Mutating a nanobody against an E. coli EIIA protein

Our target was the fructose-like EIIA component of the Escherichia coli phosphotransferase system (PTS). Its site combined a helical face with neighboring strands and loops.

The target sequence: MAALTASCIDLNIQGNGAYSVLKQLATIALQNGFITDSHQFLQTLLLREKMHSTGFGSGVAVPHGKSACVKQPFVLFARKAQAIDWKASDGEDVNCWICLGVPQSGEEDQVKIIGTLCRKIIHKEFIHQLQQGDTDQVLALLNQTLSS

The starting nanobody: QLQLVESGGGLVQPGGSLRLSCEASGFTFNIVWMYWYRQAPGKQRELVAFIKNNGSTGYADSVKGRFTISRDNAKNTVYLQMNSLRPEDTAIYYCVTGFEILDIKFEYWGKGTPVTVSS

Predicted starting complex, target first:
Amino acid sequence: MAALTASCIDLNIQGNGAYSVLKQLATIALQNGFITDSHQFLQTLLLREKMHSTGFGSGVAVPHGKSACVKQPFVLFARKAQAIDWKASDGEDVNCWICLGVPQSGEEDQVKIIGTLCRKIIHKEFIHQLQQGDTDQVLALLNQTLSS
Amino acid sequence: QLQLVESGGGLVQPGGSLRLSCEASGFTFNIVWMYWYRQAPGKQRELVAFIKNNGSTGYADSVKGRFTISRDNAKNTVYLQMNSLRPEDTAIYYCVTGFEILDIKFEYWGKGTPVTVSS
């Protein structure tokens, strides 16, 4: 997996609901060339949220999906000044999103590429650093985690 | 650092009771499901009970009516109250948590606390 660049990060996304946030995440994935169809990926993200909220707690959600329109495993990070309801289990609104995508052929080795990040998401210290960092700090943290 | 520390195990006579505790640290406790597993000598690990983050619970048939799982989110602790203990309950009891992303399960296991039920 290639290192993340600043184009994978948006610390000031807009919108006041889940649909608008997920649509922006799909747009960012398309603009980076990670997916071939932003509408199809948005539908994948929406269906995943309907099964069970990806609100992981402490103000963070992890929208994710496996789709034929995904060209390669990818990670996006977004933040918003005003938190919005994500139906998180701890009852807290969400202002941070870690968006994950993998190809439909999602073999174990492709999931392994982002697996180090997935193992970190449960840890409060890791999430706090993502919530407080500027673009360069967030980018460095994510790339260090993914290269581990 | 994620840690799960079990305590409260020991030797008890059939018909007796024990209360196991599991203290969790280093993660957001109130968003995860918590599980108790056990492994008897020579047997595979088996799920004993689980408690969802919303408080709903489930039990293995072999312990229904005798065991009660509970959680205290303020103390980051999950409990297993074991009543009417039987020799077949003898096992190492493990506190477990985890989550699933992209159909991959990420599990974290405690070291276990031994429970022996014998006269």

At the outset, the binder's CDR3 laid F99, I101, L102, I104 and F106 across the site, from target H64 and V102 on the strands to V111, C118, R119 and I122 on the helical face. CDR1 reached the target's loops around F56 and D90, and binder N53 in CDR2 hydrogen-bonded to target S89.

None of these binders was made or tested; every structure and binding effect was computed. Each mutant was compared with the parent sequence, meaning the best design up to that point.

1. We begin in CDR1 with V32L, at a valine that only grazed target I122. Predicted affinity stayed about level, and the mutation was not kept. Leucine found no lasting partner, so its extra bulk probably had little to offer.

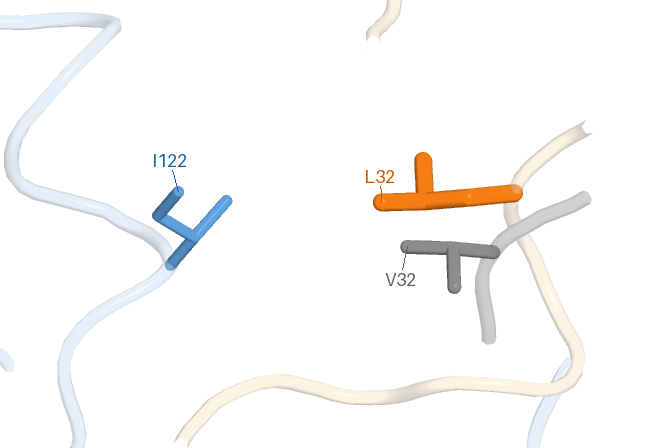
V32L beside target I122, with the old side chain in gray, the new in orange and the target in blue. These views use one predicted model apiece and draw its polar contacts as dashes; the discussion ignores those that don't recur across predictions.

2. K105R changed a CDR3 lysine that had no stable contact with the target. The result was a predicted gain, and this mutant became the parent sequence. Arginine made no stable contact either, although binder F99 and I101 now reached target I121, and binder I31 reached target S89. The effect may have been indirect, through the shape of the loop.

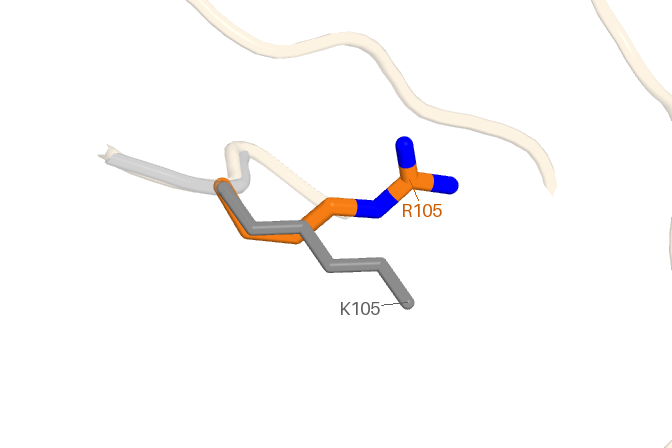
K105R, with no target residue near enough to be drawn.

3. T28D/D103Y/F106Q replaced a threonine hydrogen-bonded to target S58, an aspartate salt-bridged to target K66, and a phenylalanine resting on target G115, C118 and R119. Predicted affinity fell steeply, and the parent sequence stood. The mutant could not be placed reliably on the target. Giving up both a charge pair and aromatic packing was a plausible cause, but no mutation could be singled out.

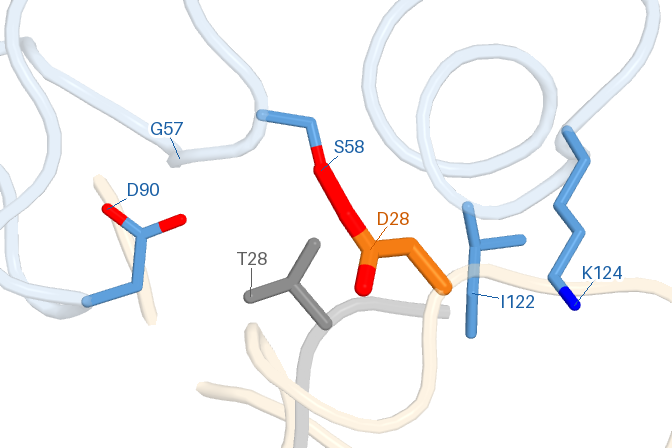
T28D among target G57, S58, D90, I122 and K124.

4. In T28I/F106Y, the residues replaced were again the threonine bonded to target S58 and the phenylalanine on target G115, C118 and R119. The predicted effect was roughly neutral, so neither mutation was carried forward. Binder I28 lay against target I122 and made a backbone-to-backbone hydrogen bond with it, while Y106 retained target C118 and R119. Binder L2 and I31 lost contacts, perhaps cancelling those gained.

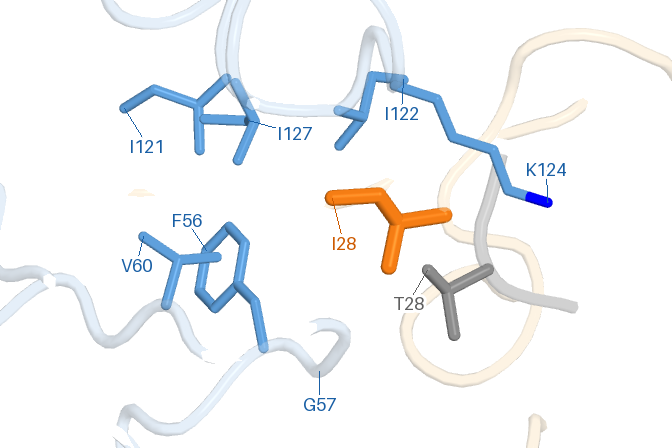
T28I with target F56, G57, I122, K124 and I127.

5. T28I then appeared alone, removing the hydroxyl from the residue bonded to target S58. It brought a predicted loss and was set aside. Isoleucine again bonded to the backbone of target I122, and touched I122, K124 and I127, while binder L2 and I31 again lost contacts. Comparison with mutant 4 suggested that F106Y had offset a cost of T28I, though the contacts did not show how.

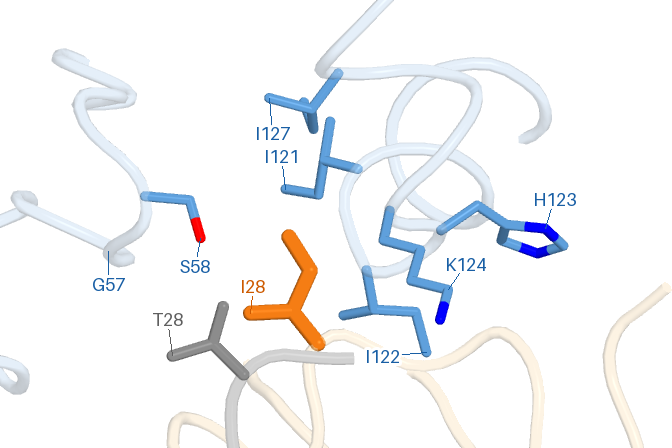
T28I with target S58, I122, K124 and I127.

6. G26S/I101Y altered a CDR1 glycine whose backbone bonded to that of target K124, and a CDR3 isoleucine lying on target H64, C118 and I121. Predicted affinity hardly moved, leaving the parent sequence in place. Serine preserved the backbone bond. Tyrosine bonded to the backbone of target T54 and met T54, F56, V62, I114 and C118. The binder shifted, apparently trading one set of contacts for a comparable one.

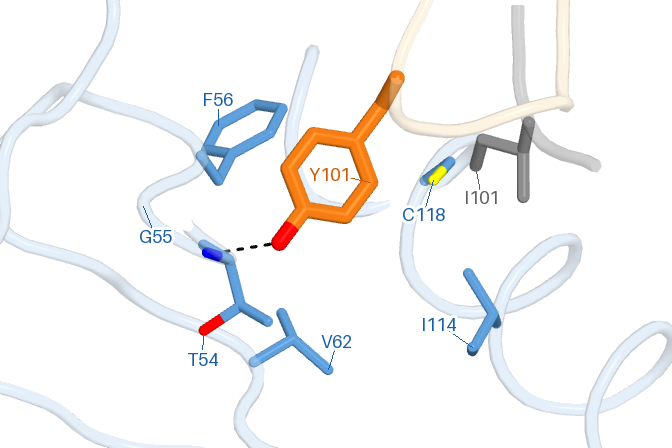
I101Y near target T54, F56, V62, I114 and C118, with the parent overlaid on the mutant's pose.

7. F99Y added a hydroxyl to the CDR3 ring seated among target F56, C118, I121 and I122. The predicted effect was negative, and the mutant was dropped. Tyrosine hydrogen-bonded to the backbone of target C118 and R119, but packing on C118 was lost, as was the bond from binder G26 to target K124. In this background, the new bonds may not have repaid the cost of accommodating a polar group.

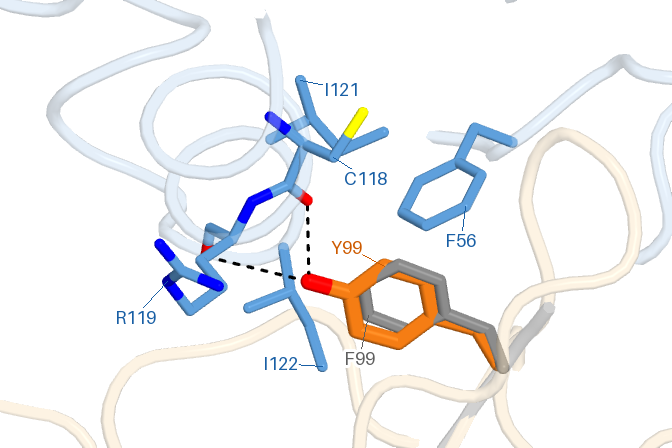
F99Y among target F56, C118, R119, I121 and I122.

8. F27Y/L102A changed a CDR1 ring that leaned on target I122 and a CDR3 leucine nestled against target H64, G65, V102 and V111. A large predicted loss followed, and both mutations were discarded. No trustworthy arrangement of the complex emerged. Alanine was probably too short to fill the leucine's space, although F27Y may have contributed.

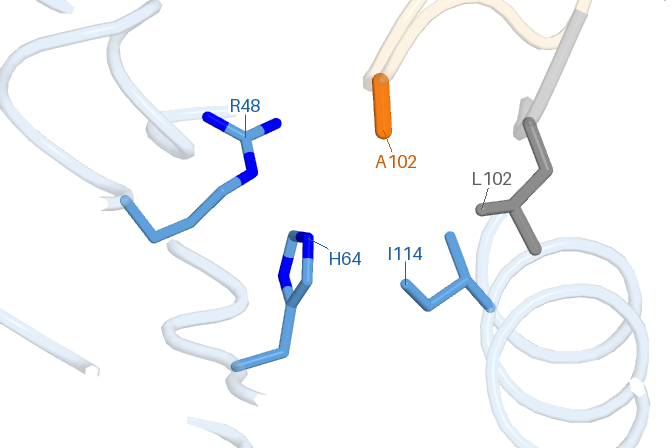
L102A near target R48, H64 and I114, with the parent overlaid on the mutant's pose.

9. T28I/E107R replaced the threonine bonded to target S58 and a CDR3 glutamate that just brushed target R119. Predicted affinity fell sharply, so the parent sequence remained. The binder's position was too uncertain for its contacts to be read. Since T28I alone had cost less, the charge reversal seemed to add harm, perhaps through repulsion from target R119.

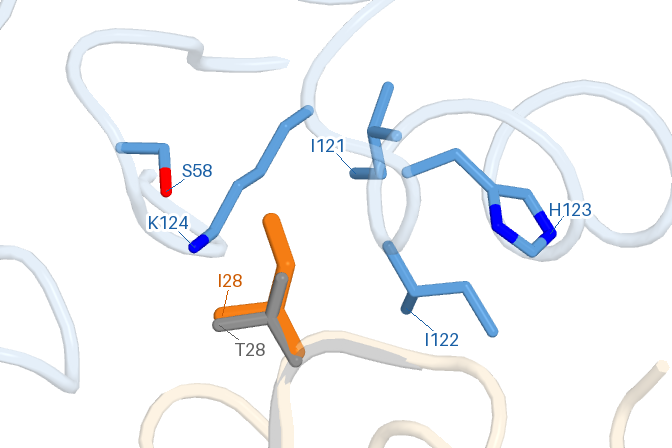
T28I near target S58, I122 and K124, with the parent overlaid on the mutant's pose.

10. N30H/E107N exchanged a CDR1 asparagine resting on target D90 and the same glutamate near target R119. The predicted effect was strongly negative, and neither mutation was kept. Histidine scarcely reached D90, N107 had no lasting contact, and binder G26 lost its bond to target K124. As in mutant 9, removing a negative charge near R119 may have mattered, but the histidine's share was unknown.

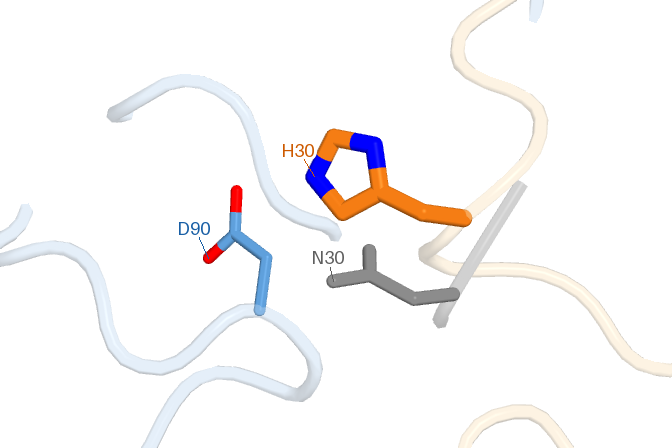
N30H beside target D90.

11. N30S/F99Y changed the asparagine on target D90 and the ring among target F56, C118, I121 and I122. Predicted affinity rose slightly, and both mutations joined K105R in the parent sequence. Serine lightly touched target S89 and D90, while tyrosine lay on F56 and I122 and bonded to the backbone of C118 and R119. Because F99Y alone had given a predicted loss, N30S appeared helpful alongside it, possibly because a smaller residue let CDR1 settle more easily.

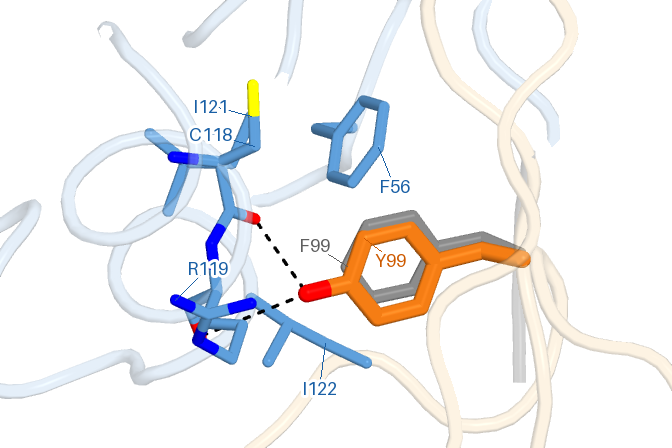
F99Y with target F56, C118, R119, I121 and I122.

12. Y99F/I104V removed the hydroxyl from the tyrosine bonded to target C118 and R119, and shortened a CDR3 isoleucine touching target V111. There was essentially no predicted change, and the parent sequence held. Phenylalanine lay on target F56, C118 and I122, valine met E108 and V111, and binder D103 regained a salt bridge to target K66 that mutant 11 had lost. The tyrosine's hydrogen bonds thus seemed dispensable in this combination.

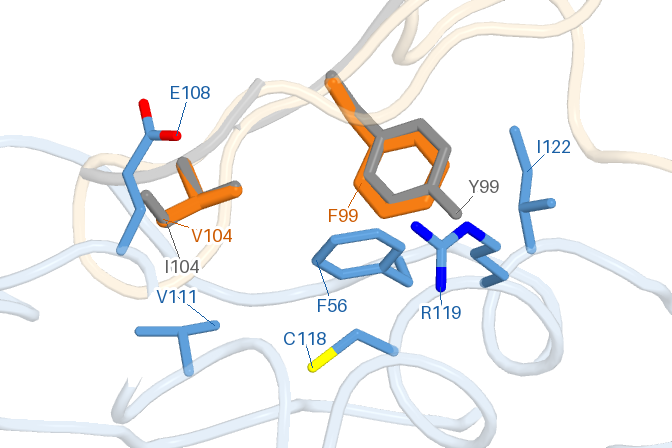
Y99F/I104V with target F56, E108, V111, C118, R119 and I122.

13. Y99M/L102T/F106Y ran along CDR3, where the tyrosine had touched target F56 and I122, the leucine H64, G65, V102 and V111, and the phenylalanine C118 and R119. The predicted loss was large, and the mutant went no further. It had no dependable placement on the target. F106Y had been tolerated earlier, so suspicion fell on the missing ring at binder position 99 and the smaller, more polar residue at 102.

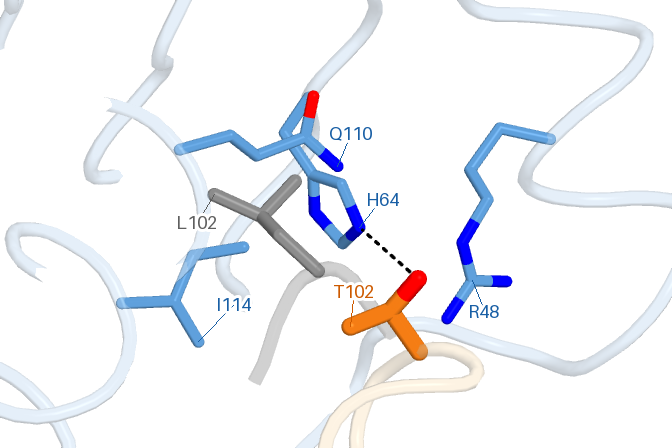
L102T near target R48, H64, Q110 and I114, with the parent overlaid on the mutant's pose.

14. I31L/V32M/L102S replaced an isoleucine on target F56, the valine grazing target I122, and the leucine against target H64, G65, V102 and V111. Predicted affinity fell far below that of the parent sequence, which was retained. The modelled complex was too uncertain to interpret. Every mutant that shortened binder L102 had now fared badly, suggesting a need for hydrophobic bulk there, although that position never changed alone.

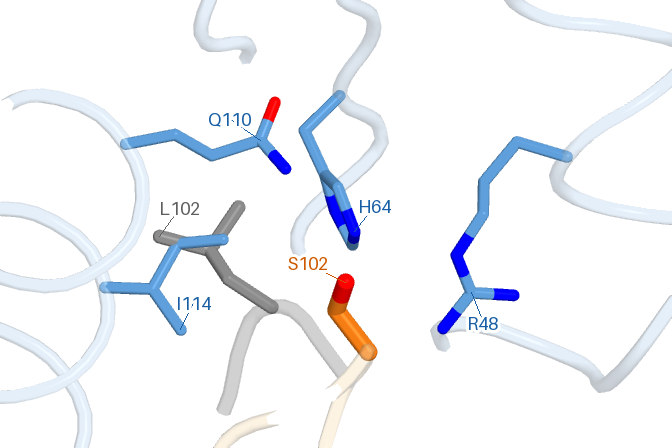
L102S near target R48, H64, Q110 and I114, with the parent overlaid on the mutant's pose.

15. T28I/M34A/F106Y changed a threonine that now rested on target G57 and D90, a CDR1 methionine without stable target contact, and the phenylalanine on target C118 and R119. The predicted gain was large, and this mutant became the parent sequence. Binder I28 fitted among target F56, G57, S58, I122, K124 and I127, with a backbone bond to I122. A34 stayed off the target, Y106 kept the old ring's partners, and binder S30 gained a bond to the backbone of target F56. Given the neutral result of T28I/F106Y in mutant 4, M34A, the inherited N30S/F99Y, or both may have helped CDR1 seat itself, but their contributions were not separated.

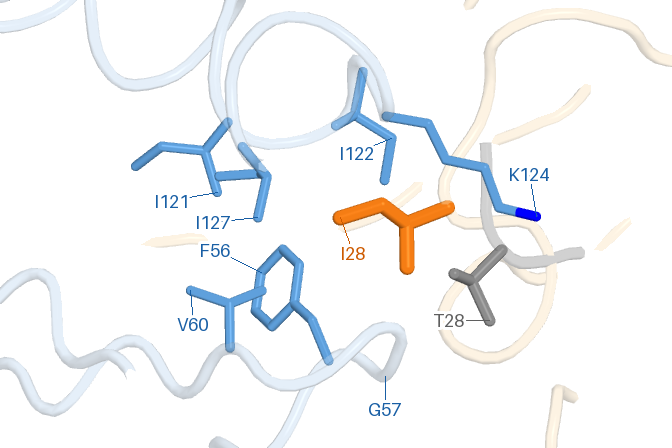
T28I among target F56, G57, V60, I121, I122, K124 and I127.

The best design overall was mutant 15, which carried T28I/N30S/M34A/F99Y/K105R/F106Y. It showed a large predicted gain over the starting nanobody, and its interface was modelled with confidence.

Its sequence: QLQLVESGGGLVQPGGSLRLSCEASGFIFSIVWAYWYRQAPGKQRELVAFIKNNGSTGYADSVKGRFTISRDNAKNTVYLQMNSLRPEDTAIYYCVTGYEILDIRYEYWGKGTPVTVSS

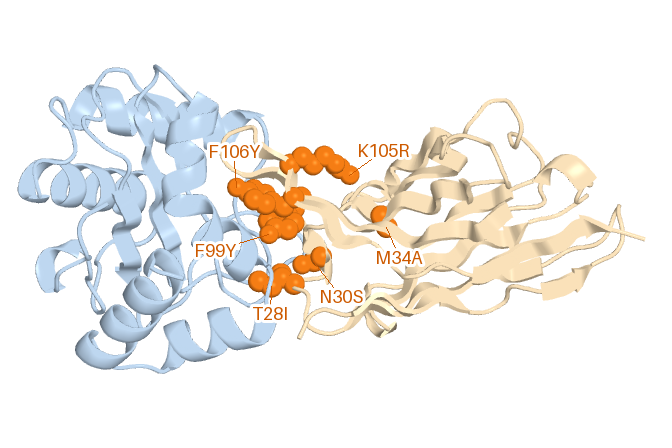
The whole final complex, with the target in pale blue, the binder in pale orange and the side chains that differ from the start as orange spheres.

So what did this target want? The predictions favored a largely hydrophobic CDR3 spanning the strands and the helical face. That meant leucine at binder position 102 against target H64, V102 and V111, an aromatic ring at 99 against target F56 and I122, and another at 106 over target C118 and R119. Binder I101 and I104 filled out this surface and seemed to tolerate some change, while D103 supplied a negative partner for target K66.

In CDR1, the predictions favored a combination: isoleucine at 28 bridging target F56 and I122, serine at 30 bonding to the target's backbone, and alanine at 34, accompanied by tyrosines at 99 and 106. They argued against introducing T28I or F99Y alone. They also disfavored mutants that shrank binder L102, removed the ring at 99 or 106, or gave up the negative charge at 103 or 107, though each of those warnings came from mutations made in combination.